The target is 50S ribosomal protein L29 from Eubacteriales.

Target sequence: MNDLTKLSLADLKRRLQTLEEEREELEEEKNYVLRQTGLHISAVKAQKYQSESEALAQSIAEIKAELAKRG

Starting antibody Fv, with heavy (HC) and light (LC) chains each numbered sequentially: VH: QVQLVQSGAEVKKPGASVKVSCKASGYTFTNYSIHWVRQAPGQGLEWMGRIRPRFPAKKYAPRLQDRVTMTRDTSTSTVYMELSSLRSEDTAVYYCARIDELDPDDYWGQGTTVTVSS VL: DVVMTQSPLSLPVTLGQPASISCKSSQSLVNSDGVNYLHWFQQRPGQSPRRLIYKASERSSGVPDRFSGSGSGTDFTLKISRVEAEDVGVYYCMQSIQTPETFGQGTRLEIK

All structures and binding changes described here are computational predictions, not measurements.

## Step 1: HC 102 and LC 37

In summary, HC p.Leu102Val with LC p.Tyr37Phe is a large predicted setback. HC Leu102, in CDR-H3, rests against target Asp11, Arg14 and Arg15, while LC Tyr37, in CDR-L1, lies against target Arg14. The variant cannot be placed reliably. The shorter valine, the missing hydroxyl or both may loosen this packing.

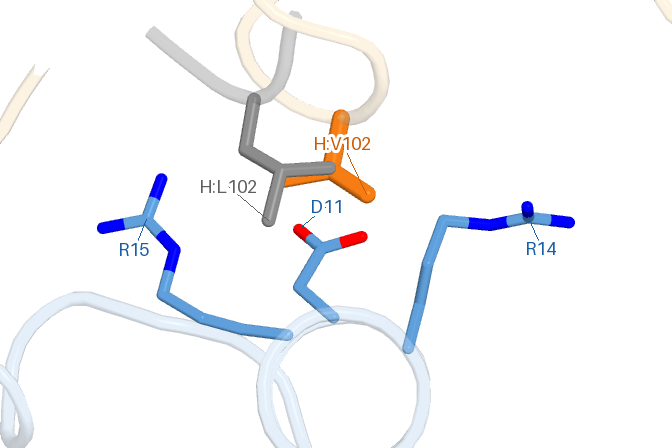
HC p.Leu102Val near target Asp11, Arg14 and Arg15, with the old side chain gray, the new one orange and target residues blue. The close-ups each come from a single predicted structure, whose polar contacts are dashed; the discussion ignores those that don't recur across predictions.

## Step 2: HC 56 and 102

Against the best design so far, HC p.Pro56Lys with HC p.Leu102Trp loses on predicted affinity. HC Pro56, in CDR-H2, only grazes target Glu52, and the new contacts are uncertain. Tryptophan may be too bulky for the leucine's site, although the lysine could also contribute.

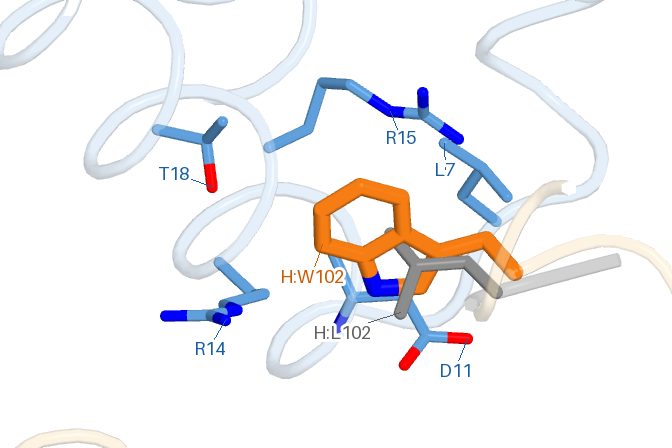
HC p.Leu102Trp on the earlier pose, near target Asp11, Arg14 and Arg15.

## Step 3: HC 54 and 100

In short, HC p.Arg54Ser with HC p.Asp100Gln is expected to bind worse. The original residues form salt bridges with target Glu62 and Arg15, respectively. No dependable binding arrangement emerges, but neither neutral replacement can preserve its charge pair.

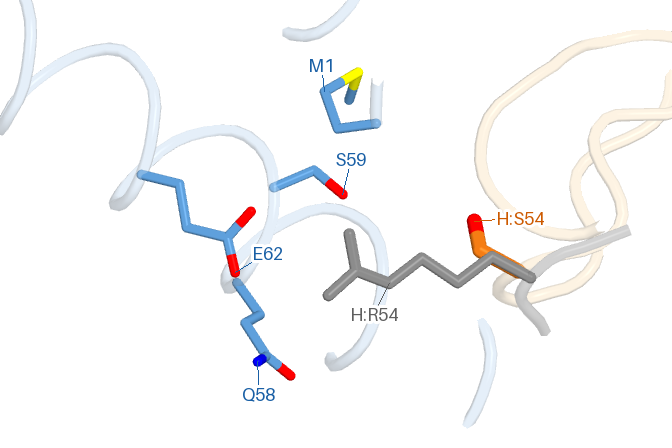
HC p.Arg54Ser on the earlier pose, near target Ser59 and Glu62.

## Step 4: HC 55, HC 59 and LC 55

Were the binder to take on HC p.Phe55Leu, HC p.Lys59Arg and LC p.Lys55Arg, the predicted result would be a loss of binding. Beforehand, HC Phe55 contacts target Ala55, HC Lys59 pairs with target Glu25, and LC Lys55 pairs with target Asp11. The mutations conserve charge or hydrophobicity, suggesting that shape matters, but the variant's contacts are unresolved.

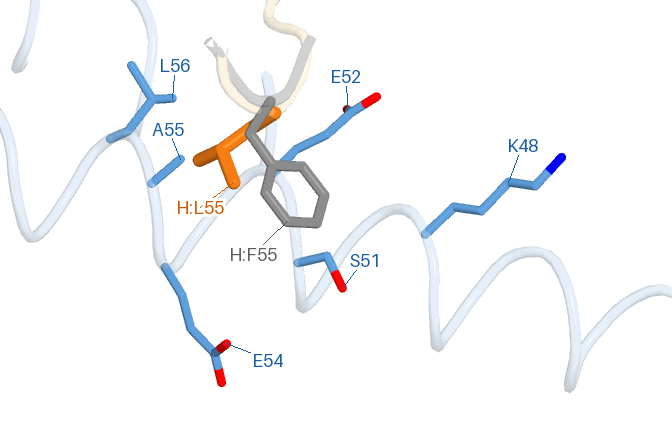
HC p.Phe55Leu on the earlier pose, near target Ala55 and Leu56.

## Step 5: HC 50

Overall, HC p.Arg50Gly is a predicted setback. This CDR-H2 arginine forms a salt bridge with target Glu22. The variant's placement is uncertain, but glycine removes the charge and adds backbone flexibility, and either could explain the loss.

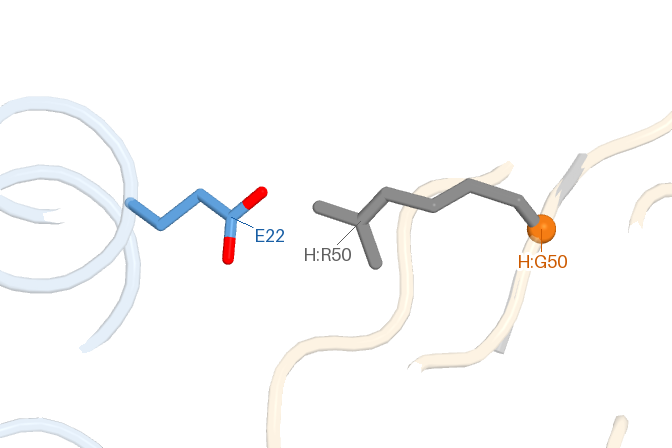
HC p.Arg50Gly on the earlier pose, near target Glu22.

## Step 6: HC 103 and LC 97

Against the best design so far, still the starting sequence, HC p.Asp103Glu with LC p.Ile97Pro wins on predicted affinity. Both are carried forward. HC Asp103 has no stable target contact, whereas the longer glutamate forms a salt bridge with target Arg15. LC 97 only brushes target Arg14 either way, so the bridge is a plausible, though not isolated, cause.

CDR-H2 contacts also shift. HC Arg50 switches from target Glu22 to Glu25, and HC Arg52 moves its packing from target Leu19 to Glu22. HC Phe55 gains target Leu19, while HC Arg54 loses its bridge to target Glu62.

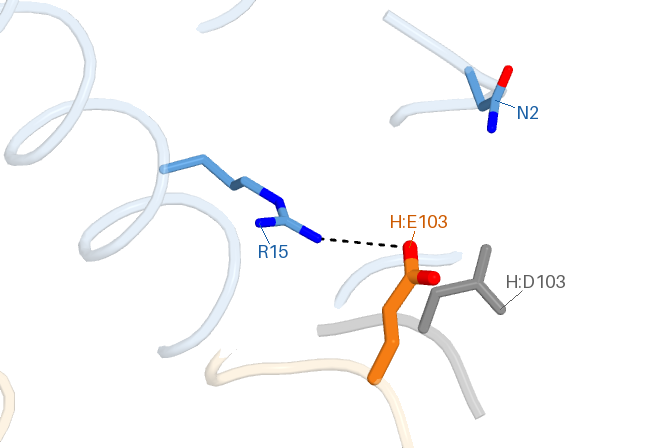
HC p.Asp103Glu near target Asn2 and Arg15.

## Step 7: HC 56 and 57

In brief, HC p.Pro56Lys with HC p.Ala57His is expected to bind worse. HC 56 gives up light contact with target Leu26 and Glu52, and HC 57 trades target Glu22 for Leu56. HC Lys58 loses its salt bridge to target Glu29, HC Arg50 returns to target Glu22, and HC Lys59 takes over the bridge to target Glu25. The larger side chains may push the loop into a poorer fit.

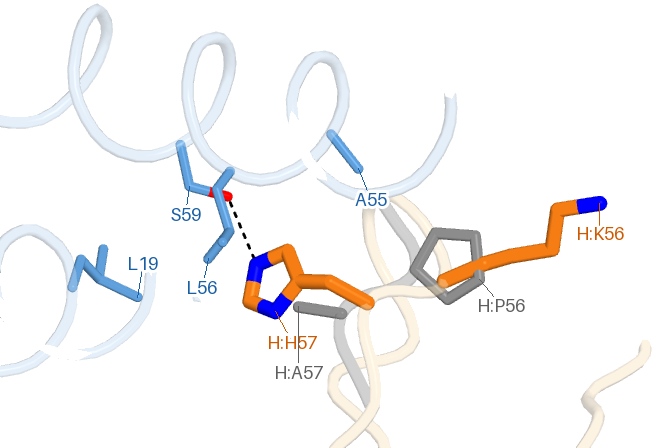
HC p.Ala57His and p.Pro56Lys near target Leu19, Ala55 and Leu56, with the old binder laid onto the new pose.

## Step 8: LC 37

Were the binder to adopt LC p.Tyr37Asn, modelled binding would fall sharply. The variant has no reliable placement. A small amide probably cannot replace the broad aromatic surface that tyrosine offers target Arg14.

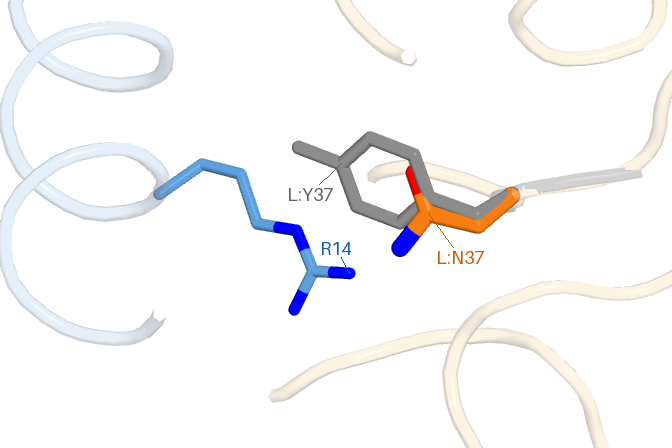
LC p.Tyr37Asn on the earlier pose, near target Arg14.

## Step 9: HC 101 and LC 97

Taken together, HC p.Glu101Asp and LC p.Pro97Phe are a large predicted setback. HC Glu101 forms a salt bridge with target Arg14, which LC Pro97 skims. Aspartate may fall short of that arginine, or phenylalanine may crowd it, but the new structure is too uncertain to tell.

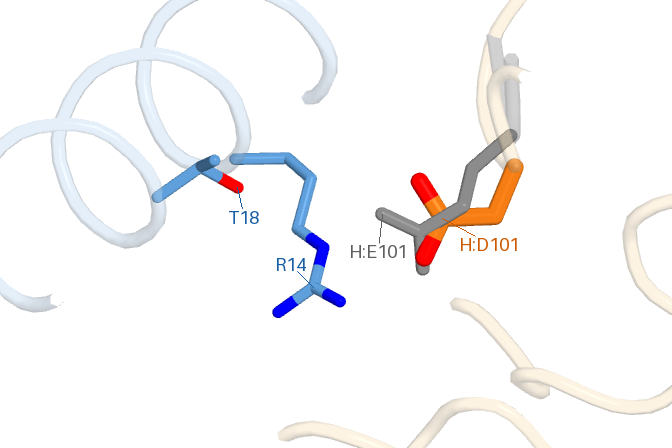
HC p.Glu101Asp on the earlier pose, near target Arg14 and Thr18.

## Step 10: LC 32

Against the best design so far, LC p.Ser32Gln roughly ties on predicted affinity and is not kept. This CDR-L1 serine scarcely reaches target Gln17, whereas glutamine settles against it. The added contact brings no evident benefit.

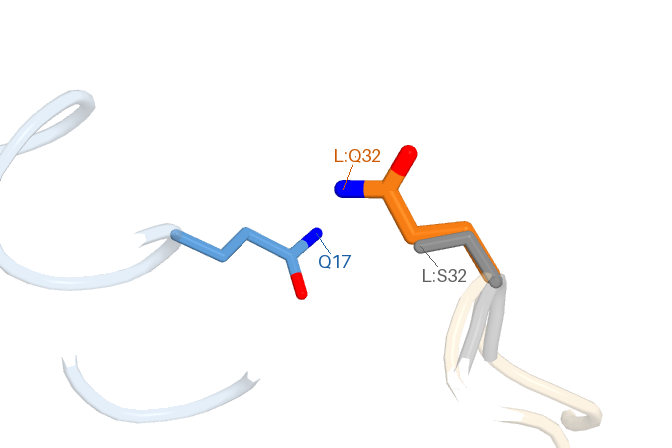
LC p.Ser32Gln near target Gln17.

## Step 11: HC 52

In short, HC p.Arg52Asn is expected to bind far better, and it is carried forward. Arginine lies against target Glu22 and forms a salt bridge with it. Asparagine keeps the packing and donates a hydrogen bond instead. A compact, neutral amide may fit more easily in a loop already rich in positive charge.

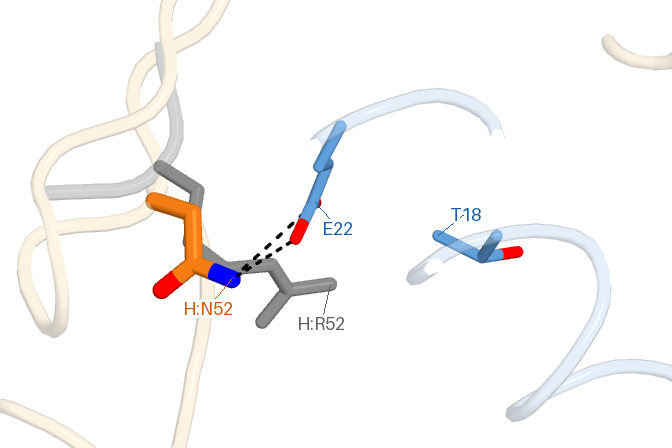
HC p.Arg52Asn near target Thr18 and Glu22.

## Step 12: HC 31, HC 54 and LC 32

Were the binder to take on HC p.Asn31Met, HC p.Arg54Met and LC p.Ser32Ile, the predicted result would be a large loss of binding. HC 31, in CDR-H1, exchanges a hydrogen bond to target Asn2 for packing against target Met1 and Asn2. HC 54 keeps marginal contact with target Ser59 but leaves Met1, and LC 32 sits more closely against target Gln17. Hydrophobic side chains may suit these largely polar surroundings poorly, though their individual effects are unknown.

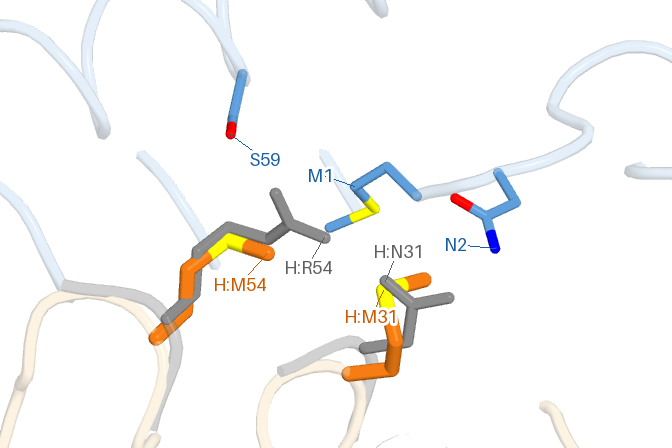
HC p.Asn31Met and p.Arg54Met near target Met1, Asn2 and Ser59.

## Step 13: HC 102

In summary, HC p.Leu102Met is a predicted setback. Methionine meets target Asp11, Arg14 and Arg15 just as leucine does, so the contacts do not explain the result. Its more flexible chain may cost more to hold in place.

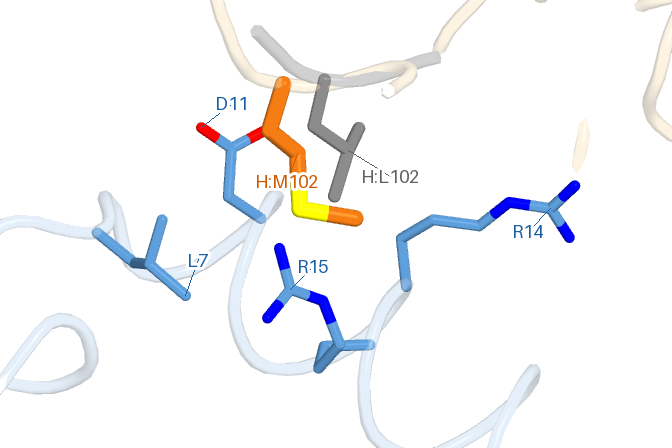
HC p.Leu102Met near target Asp11, Arg14 and Arg15.

## Step 14: HC 102

Against the best design so far, HC p.Leu102Glu loses heavily on predicted affinity. The leucine's site includes target Arg14 and Arg15, yet the acidic variant finds no well-defined position. Burying a charge beside target Asp11 and the acids of CDR-H3 is probably costly. Together with the valine, tryptophan and methionine variants, this suggests a need for both leucine's shape and its hydrophobicity.

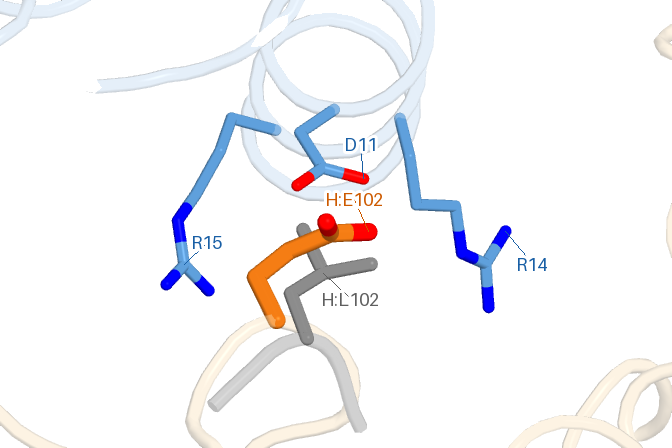
HC p.Leu102Glu on the earlier pose, near target Asp11, Arg14 and Arg15.

## Step 15: HC 56, LC 97 and LC 101

In brief, the combination of HC p.Pro56Asn, LC p.Pro97Ile and LC p.Glu101Trp is expected to bind better, and all are kept. HC Pro56 rests against target Glu52, whereas asparagine lightly contacts target Leu26, Glu29, Lys48 and Glu52. In CDR-L3, the restored LC Ile97 still only brushes target Arg14, and LC 101 has no persistent target contact before or after. Elsewhere, LC Asp33 gains packing against target Ala10, and LC Ser96 gains a backbone hydrogen bond to target Arg14. The benefit may be indirect and cannot be assigned to one mutation.

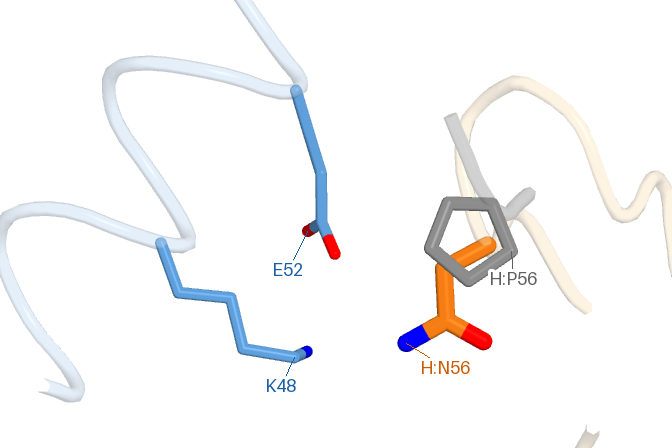
HC p.Pro56Asn near target Lys48 and Glu52.

## Overall best design

The step 15 variant is the overall best and is predicted to bind far better than the start. It differs by HC p.Arg52Asn, HC p.Pro56Asn, HC p.Asp103Glu and LC p.Glu101Trp.

Final sequence: VH: QVQLVQSGAEVKKPGASVKVSCKASGYTFTNYSIHWVRQAPGQGLEWMGRINPRFNAKKYAPRLQDRVTMTRDTSTSTVYMELSSLRSEDTAVYYCARIDELEPDDYWGQGTTVTVSS VL: DVVMTQSPLSLPVTLGQPASISCKSSQSLVNSDGVNYLHWFQQRPGQSPRRLIYKASERSSGVPDRFSGSGSGTDFTLKISRVEAEDVGVYYCMQSIQTPWTFGQGTRLEIK

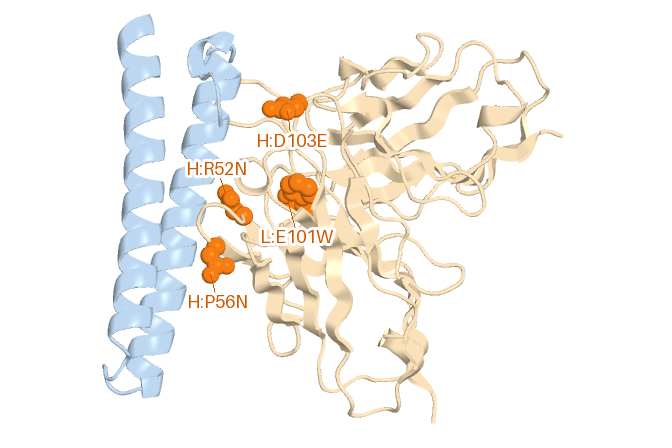
The final complex, with the target pale blue, the binder pale orange and side chains that differ from the start as orange spheres.

## What the predictions favor

Around target Arg14 and Arg15, the predictions favor acids with sufficient reach (HC Asp100, Glu101 and Glu103), supported by packing from HC Leu102 and the aromatic LC Tyr37. Nearby, LC Lys55 pairs with target Asp11, and LC Asn31 hydrogen-bonds to target Gln17.

Along the target's acidic stretch, they favor basic HC Arg50 and Lys58 opposite target Glu25 and Glu29, but the neutral HC Asn52 opposite target Glu22. HC Phe55 covers hydrophobic target Leu19, Ala55 and Leu56, and the small HC Ala57 fits against target Glu22 and Leu26.

The predictions argue most directly against replacing HC Leu102, removing the LC Tyr37 ring or stripping the HC Arg50 side chain. Combined mutations also caution against shortening HC Glu101, placing lysine at HC 56 and making peripheral polar residues hydrophobic.